The target is a DUF960 domain-containing protein from Eubacteriales.

Target sequence: MFDKERYITRGIMEQINPLIYLILWEMLDEKDVEEKDYLQVFDLKISEEEEGLQEIIHTQEKYNNSMKFYTNFGVNAKVYVIDTGESETMFLEGEL

Starting nanobody, numbered sequentially along the chain: EVQLVESGGGLVQAGGSLRLSCVASGINLENDWSAWYRQPPGNERDWVATILNEDTAYADSVKGRFTVSRDNAKNTLYLQMNSLEPEDTATYYCWDRPNDIWGQGTLVTVSS

Backbone model:
């Protein structure tokens, strides 16, 4: 899984800064993930306590990881990546 | 031949500043996702800062002190490091994501 052509939806393209969604792809490709589920979940939160701090929590059934960084282009969103057998698609919660 | 070459490292007192350079040849850095990483002595390589077009992101440990930038005319990535602390001591590497290429690194030593 996750060895196919990659796509993003119009929702991702319009609402998620490219620097951020590229980070999501890198987190998915992290070598410490031994088994990838067909569904990957990313919870993106802008910190209410620190200006400019973006948090990302990446989960799948048997794996949890997180990343934090400062950017002026942060977003609150829940993002999914799904392996459909033909392609890998990143989309927003509620889009599909 | 594709190559990234870092320079600008050295010994500096705490509170000081350095500017690191990463000159690319054989590839064009314009609009690339490029980053700076650092490896403290005896530790793993840690992410420091990323630039994509004009958008930037920074690790918590360097926020407000470091600035990543790129000069497209010189095909050079920069890391401006201000208010340096002993904990910033590391070998600094540049990385260009589309080409998956690293520089050789430049050593920064911050003394108290």
């Amino acid at each position: 899984m996750f060895d196919k052509e990659r796509y993003i939806t119009r929702g991702i393209m319009e609402q998620i800064n490219p620097l951020i969604y590229l980070i999501l792809w890198e987190m998915l490709d992290e070598k410490d993930v031994e088994e990838k589920d067909y569904l990957q979940v990313f919870d993106l939160k802008i910190s209410e306590e620190e200006e400019g701090l973006q948090e990302i929590i990446h989960t799948q059934e048997k794996y949890n990881n997180s990343m934090k960084f400062y950017t002026n282009f942060g977003v609150n969103a829940k993002v999914y990546v799904i392996d459909t057998g033909e392609s890998e698609t990143m989309f927003l919660e509620g889009e599909l | 031949e594709v190559q990234l070459v870092e320079s600008g490292g050295g010994l500096v007192q705490a509170g000081g500043s350095l500017r690191l350079s990463c000159v690319a040849s054989g590839i064009n850095l314009e609009n690339d996702w490029s980053a700076w990483y650092r490896q403290p002595p005896g530790n793993e390589r840690d992410w420091v800062a990323t630039i994509l077009n004009e958008d930037t992101a920074y690790a918590d440990s360097v926020k407000g002190r470091f600035t990543v930038s790129r000069d497209n005319a010189k095909n050079t990535l920069y890391l401006q490091m201000n208010s340096l602390e002993p904990e910033d001591t590391a070998t600094y590497y540049c990385w260009d994501r589309p080409n998956d290429i690293w520089g050789q690194g430049t050593l920064v030593t911050v003394s108290s």

All structures and outcomes here are computed predictions, and none has been tested in the lab.

The first candidate combines p.Ala57Tyr in the binder's CDR2 loop with p.Arg97Ala in CDR3. The starting nanobody has no reliable pose, so neither old residue has contacts to describe. For the binder carrying both, predicted association with the target is disfavored relative to the start. Its placement is uncertain too, which leaves the result unexplained, and the start remains the parent sequence.

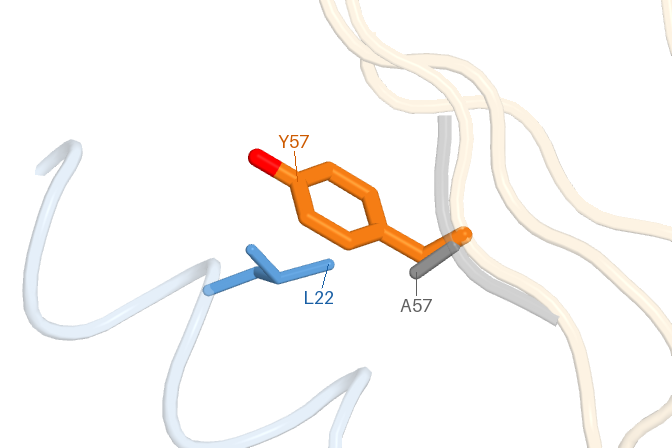
The p.Ala57Tyr site near target Leu22, with the old binder laid onto the new pose, the old side chain in gray, the new one in orange and target residues in blue. Only one of the repeated predictions is pictured each time, with dashes for its possible hydrogen bonds; the text counts only contacts that most of the models share.

Next comes p.Thr50Ile, at a CDR2 threonine that likewise has no assignable contacts. The predicted effect on affinity is beneficial. A pose emerges in which Ile50 rests against Leu19 and Ile23 on a target helix. Trading a hydroxyl for a larger hydrocarbon branch probably suits this greasy patch, and Ile50 joins the parent sequence.

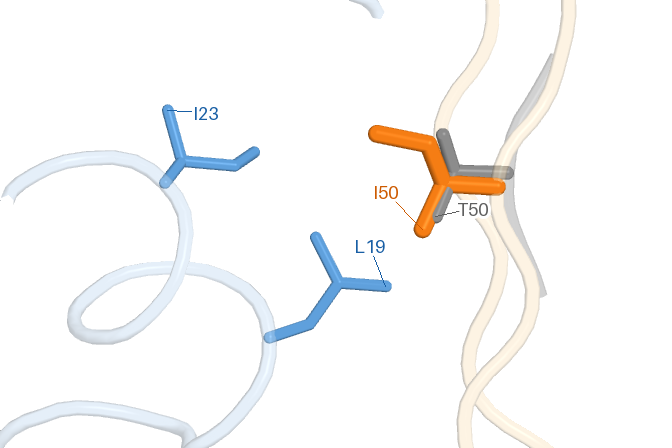
The p.Thr50Ile substitution with target Leu19 and Ile23.

With p.Leu52Met, a flexible side chain replaces a branched CDR2 leucine that lies against the target's Pro18 and Leu19. Think of it as a downgrade to predicted binding. The pose becomes unreliable, so contacts cannot tell us why one hydrophobic residue fares worse than the other here. Leu52 stays.

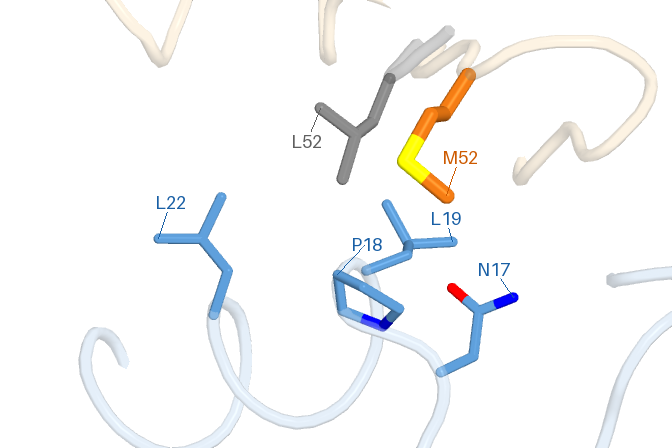
The p.Leu52Met substitution with target Asn17, Pro18, Leu19 and Leu22.

Another candidate, p.Leu52Trp, offers the target's Pro18 and Leu19 a broad aromatic ring in place of the same leucine. Its modelled association is strongly disfavored relative to the parent sequence. Again there is no dependable pose. The rigid indole may be too bulky for this spot, and it is dropped.

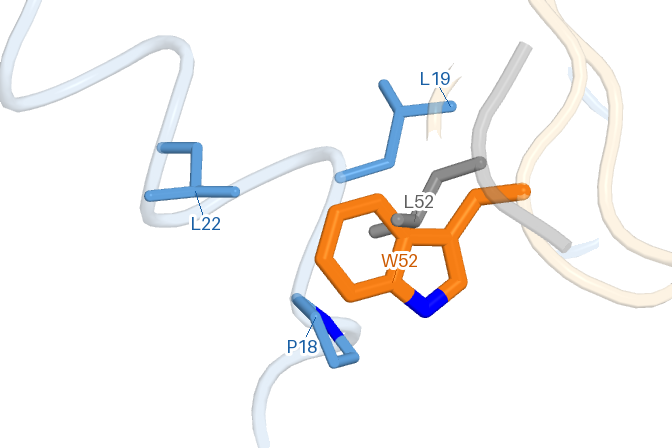
The p.Leu52Trp substitution with target Pro18, Leu19 and Leu22.

In CDR3, p.Arg97Gln removes an arginine that leans on the target's Glu26 and forms a salt bridge with it, while also sitting near the like-charged target Arg6. The expected effect on affinity is detrimental. The binder loses its settled position. Glutamine can hydrogen bond but carries no charge, so the salt bridge seems to be worth more than any relief from repulsion. Arg97 is kept.

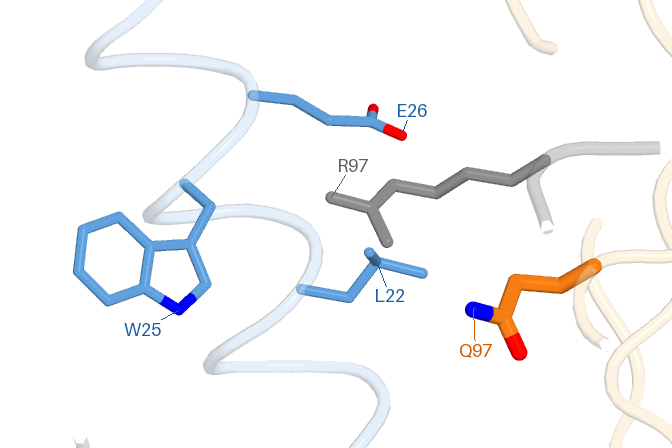
The p.Arg97Gln substitution with target Leu22, Trp25 and Glu26.

Over in CDR1, p.Trp33Phe shrinks a ring that touches the target's Leu22, Ile23 and Glu26. Count this as an upgrade to predicted binding. Phe33 keeps Leu22 and Ile23, gives up Glu26 and picks up Leu19. Its partners are now all nonpolar, which suggests the smaller ring fits the helix's hydrophobic face better. Phe33 enters the parent sequence.

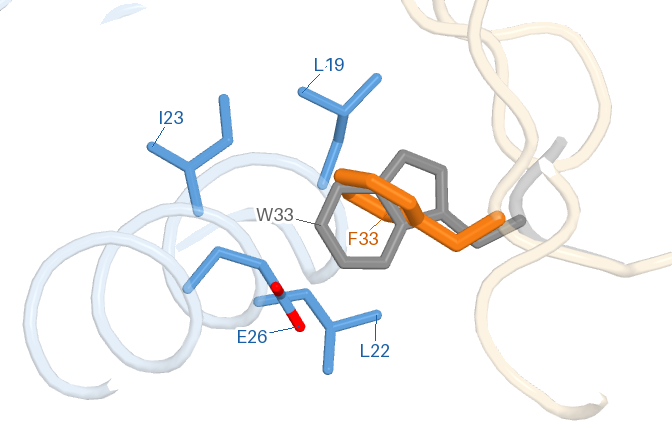
The p.Trp33Phe substitution with target Leu19, Leu22, Ile23 and Glu26.

The next candidate pairs p.Ala57Phe with p.Asp100Lys. The binder's Ala57 sits against Phe69 on a target strand, while Asp100 in CDR3 makes no lasting contact. For this pair, computed association is heavily disfavored relative to the parent sequence. No trustworthy pose remains. A ring could crowd the space the alanine occupies, but the charge reversal may also matter, and neither change is kept.

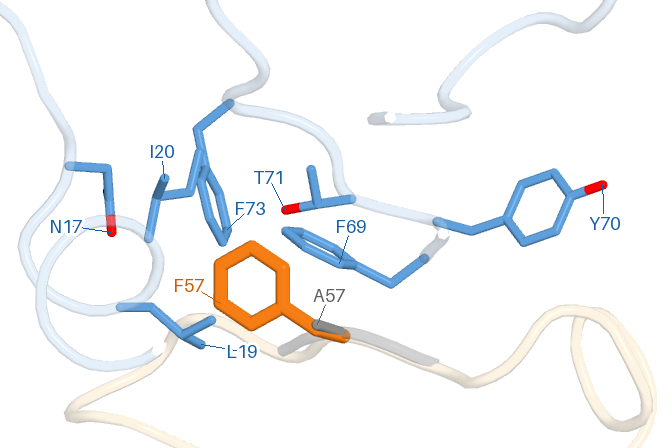
The p.Ala57Phe variant laid onto the earlier pose, with target residues including Leu19, Phe69, Thr71 and Phe73.

Two CDR2 substitutions follow together: p.Ile50Val shortens the side chain touching the target's Leu19 and Ile23, and p.Ala57Met lengthens the one touching its Phe69. The predicted effect on affinity is severely detrimental. The candidate cannot be placed with confidence. Thinner packing at position 50 and crowding at 57 are both plausible, and the two cannot be separated. The parent sequence is unchanged.

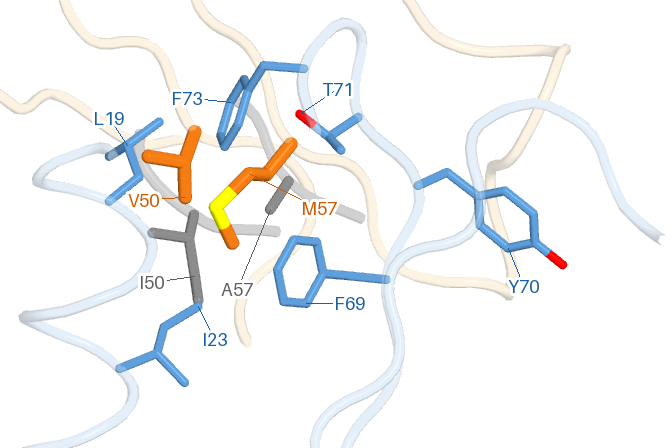
The p.Ile50Val and p.Ala57Met substitutions with target residues including Leu19, Ile23 and Phe69.

Now p.Leu52Met returns, this time in a binder carrying Phe33, where Leu52 still contacts the target's Pro18 and Leu19. Think of it as neutral for predicted binding. Met52 holds both contacts and also reaches target Leu22, with no clear gain. Since it fared worse alongside Trp33, its effect appears to depend on the surrounding side chains. Leu52 remains for now.

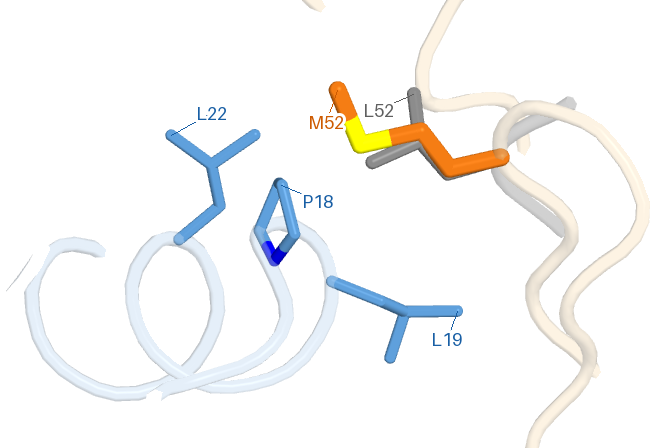
The p.Leu52Met substitution with target Pro18, Leu19 and Leu22.

The following candidate joins p.Leu52Met to p.Asp55Ala, also in CDR2. Leu52 touches the target's Pro18 and Leu19, and Asp55 hydrogen bonds to its Asn17 and lies against its Phe73. For the binder carrying both, predicted association is strongly favored over the parent sequence. Met52 again adds Leu22, while Ala55 gives up the hydrogen bond and nestles between Leu19 and Phe73.

Nearby, the backbones of binder Glu54 and Thr56 gain hydrogen bonds to target Asn72, and Glu54 meets Phe73. Binder Asp60 also no longer sits near the like-charged target Glu50. Methionine alone was neutral, so the alanine probably drives the gain, at least in the company of Met52. Removing a carboxylate from a hydrophobic spot may let the loop settle closer. Both substitutions are carried forward.

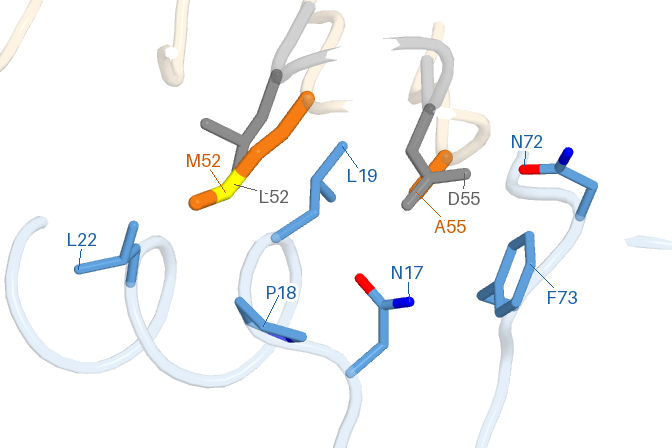
The p.Leu52Met and p.Asp55Ala substitutions with target Asn17, Pro18, Leu19, Leu22, Asn72 and Phe73.

Back in CDR1, p.Ser34Leu enlarges a serine that has no consistent contact with the target. No effect on affinity is expected. Leucine finds no partner either, so its extra hydrophobic surface apparently goes unused. The parent sequence keeps Ser34.

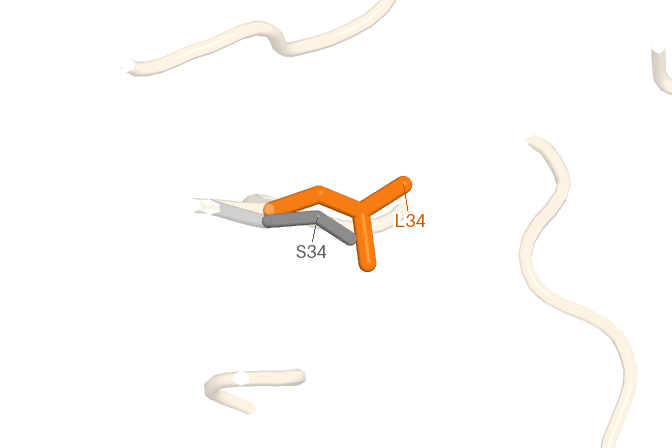
The p.Ser34Leu substitution, with no target residue close enough to draw.

With p.Tyr58Asp, a short acid replaces a CDR2 tyrosine whose backbone hydrogen bonds to the backbone of target Tyr70. Consider it a downgrade to modelled binding. The backbone bond survives, but binder Thr56 loses a hydrogen bond to target Asn72, and binder Asp60 stops resting on Tyr70. The tyrosine may help hold its neighbors in position, and it stays.

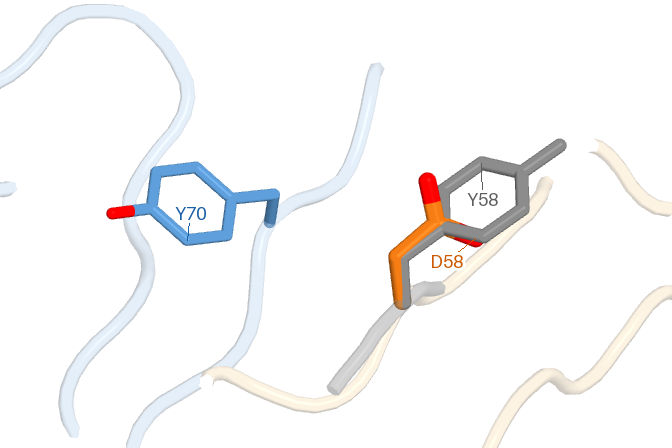
The p.Tyr58Asp substitution with target Tyr70.

A longer acid, p.Tyr58Glu, goes into the same position, opposite the backbone of target Tyr70. This binder's predicted association is disfavored relative to the parent sequence. The backbone bond persists, but binder Glu54 loses target Phe73, Thr56 loses a hydrogen bond to Asn72, and Asp60 loses one to Tyr70 while gaining contact with target Lys68. Both acids disturb neighboring contacts, which points to a cost from either the missing ring or the added charge. Tyr58 is retained.

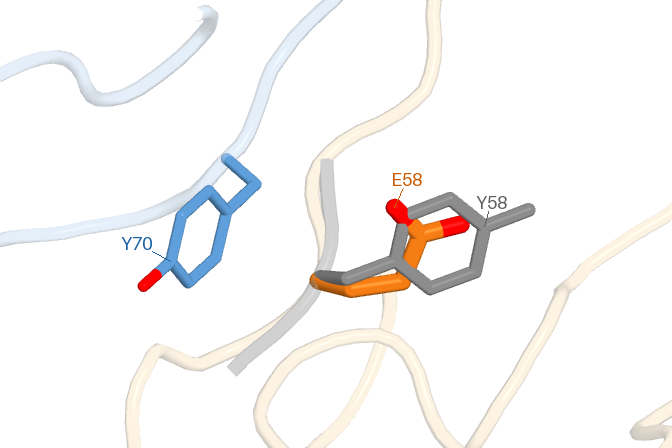
The p.Tyr58Glu substitution with target Tyr70.

Next, p.Leu29Ile in CDR1 accompanies p.Pro98Gly in CDR3, at two positions that make no steady contact with the target. The computed effect on affinity is negligible. Neither new residue engages the target, which probably explains why the changes in branching and loop flexibility pass unnoticed. Neither is adopted.

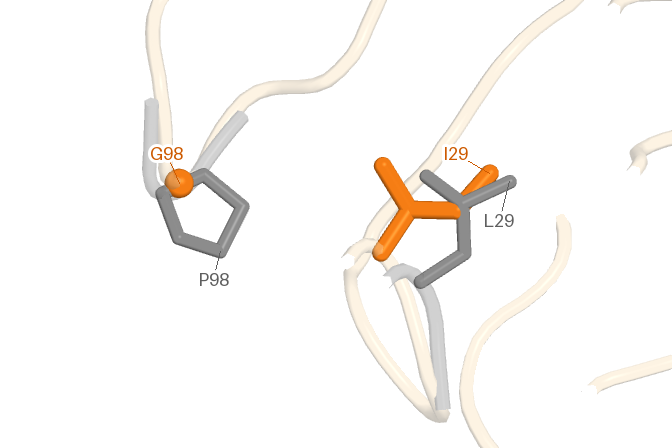
The p.Leu29Ile and p.Pro98Gly substitutions, with no target residue close enough to draw.

In CDR2, p.Glu54Met replaces a glutamate that lies against the target's Phe73 and hydrogen bonds to its Asn72 through the backbone. Think of this as a neutral substitution for predicted binding. Methionine preserves both interactions, suggesting that the backbone and the side chain's carbon stem matter more than the charge. Glu54 remains.

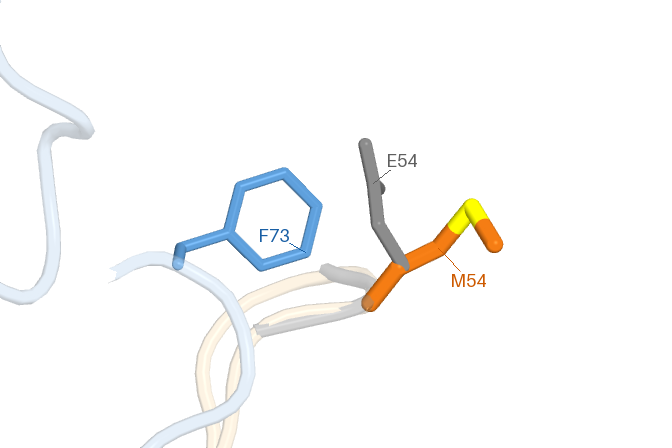
The p.Glu54Met substitution with target Phe73.

With p.Phe33Thr, a small polar residue replaces the CDR1 ring covering the target's Leu19, Leu22 and Ile23. For this binder, modelled association is sharply disfavored relative to the parent sequence. Thr33 only grazes Leu19 and Leu22. Binder Ile50 also loses Ile23, Arg97 no longer leans on Glu26 or sits near Arg6, and Asp60 comes near the like-charged target Glu50. The ring seems to support the whole helix contact, and Phe33 is kept.

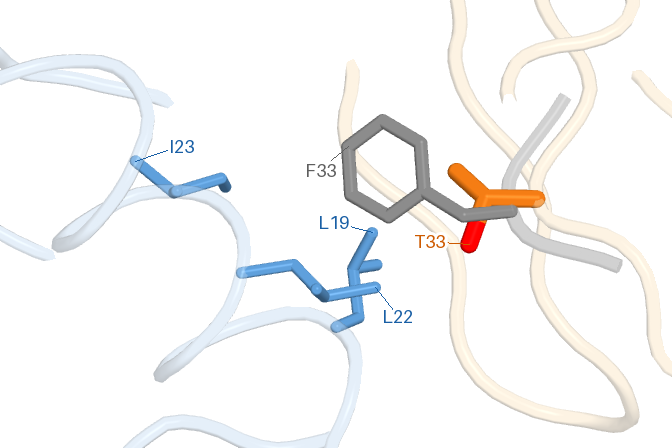
The p.Phe33Thr substitution with target Leu19, Leu22 and Ile23.

Another pair, p.Ala57Ile and p.Arg97Asn, changes the binder's contact with target Phe69 and its salt bridge to target Glu26. The predicted effect on affinity is very detrimental. The pose is no longer reliable. Either a branched side chain at 57 or the lost charge at 97 could be responsible, and the parent sequence stands.

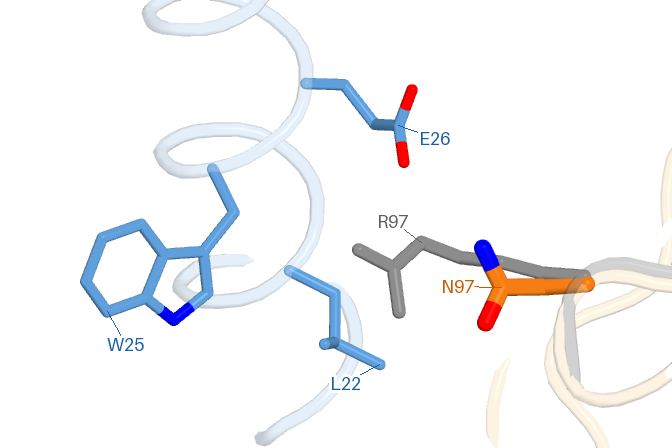
The p.Arg97Asn variant laid onto the earlier pose, with target Leu22, Trp25 and Glu26.

On its own, p.Arg97Ala cuts the arginine paired with target Glu26 down to a methyl group. Think of it as a major downgrade to predicted binding. No credible pose survives. Alanine has neither the charge nor the reach of arginine, and together with the glutamine result this suggests that the salt bridge helps anchor the binder. Arg97 stays.

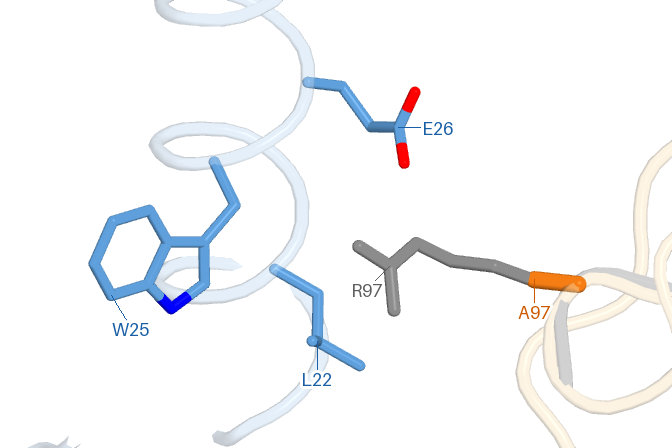
The p.Arg97Ala variant laid onto the earlier pose, with target Leu22, Trp25 and Glu26.

The best design overall carries p.Trp33Phe, p.Thr50Ile, p.Leu52Met and p.Asp55Ala. It is predicted to bind far better than the start, although confidence in its modelled interface is only moderate.

Final sequence: EVQLVESGGGLVQAGGSLRLSCVASGINLENDFSAWYRQPPGNERDWVAIIMNEATAYADSVKGRFTVSRDNAKNTLYLQMNSLEPEDTATYYCWDRPNDIWGQGTLVTVSS

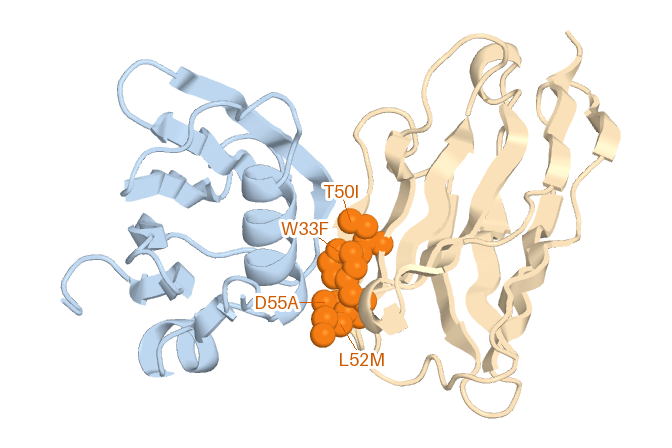
The final complex, with the target in pale blue, the binder in pale orange and the side chains that differ from the start as orange spheres.

The predictions favor a binder that covers the target's helical Pro18, Leu19, Leu22 and Ile23 with well-sized hydrophobic side chains: phenylalanine at 33, isoleucine at 50 and methionine at 52, where leucine does about as well without Ala55. They favor a small, uncharged alanine at 55, between target Leu19 and Phe73, and arginine at 97 to pair with target Glu26.

Along the target's Tyr70 to Asn72, the favored design makes backbone hydrogen bonds from binder positions 54, 56 and 58, with tyrosine at 58 and either glutamate or methionine at 54. The binder's framework contributes too, though it was not varied: Trp47 rests on target Met67 and Phe69, Asp60 hydrogen bonds to Tyr70, and Lys63 forms a salt bridge with Glu50.

The predictions argue against threonine at 33, tryptophan at 52, acids at 55 or 58, and losing the charge at 97. Alanine is the safer choice at 57, since every candidate with a larger residue there fared worse, though always alongside another substitution. The changes tried at 29, 34 and 98, which make no steady contact with the target, offer no predicted gain.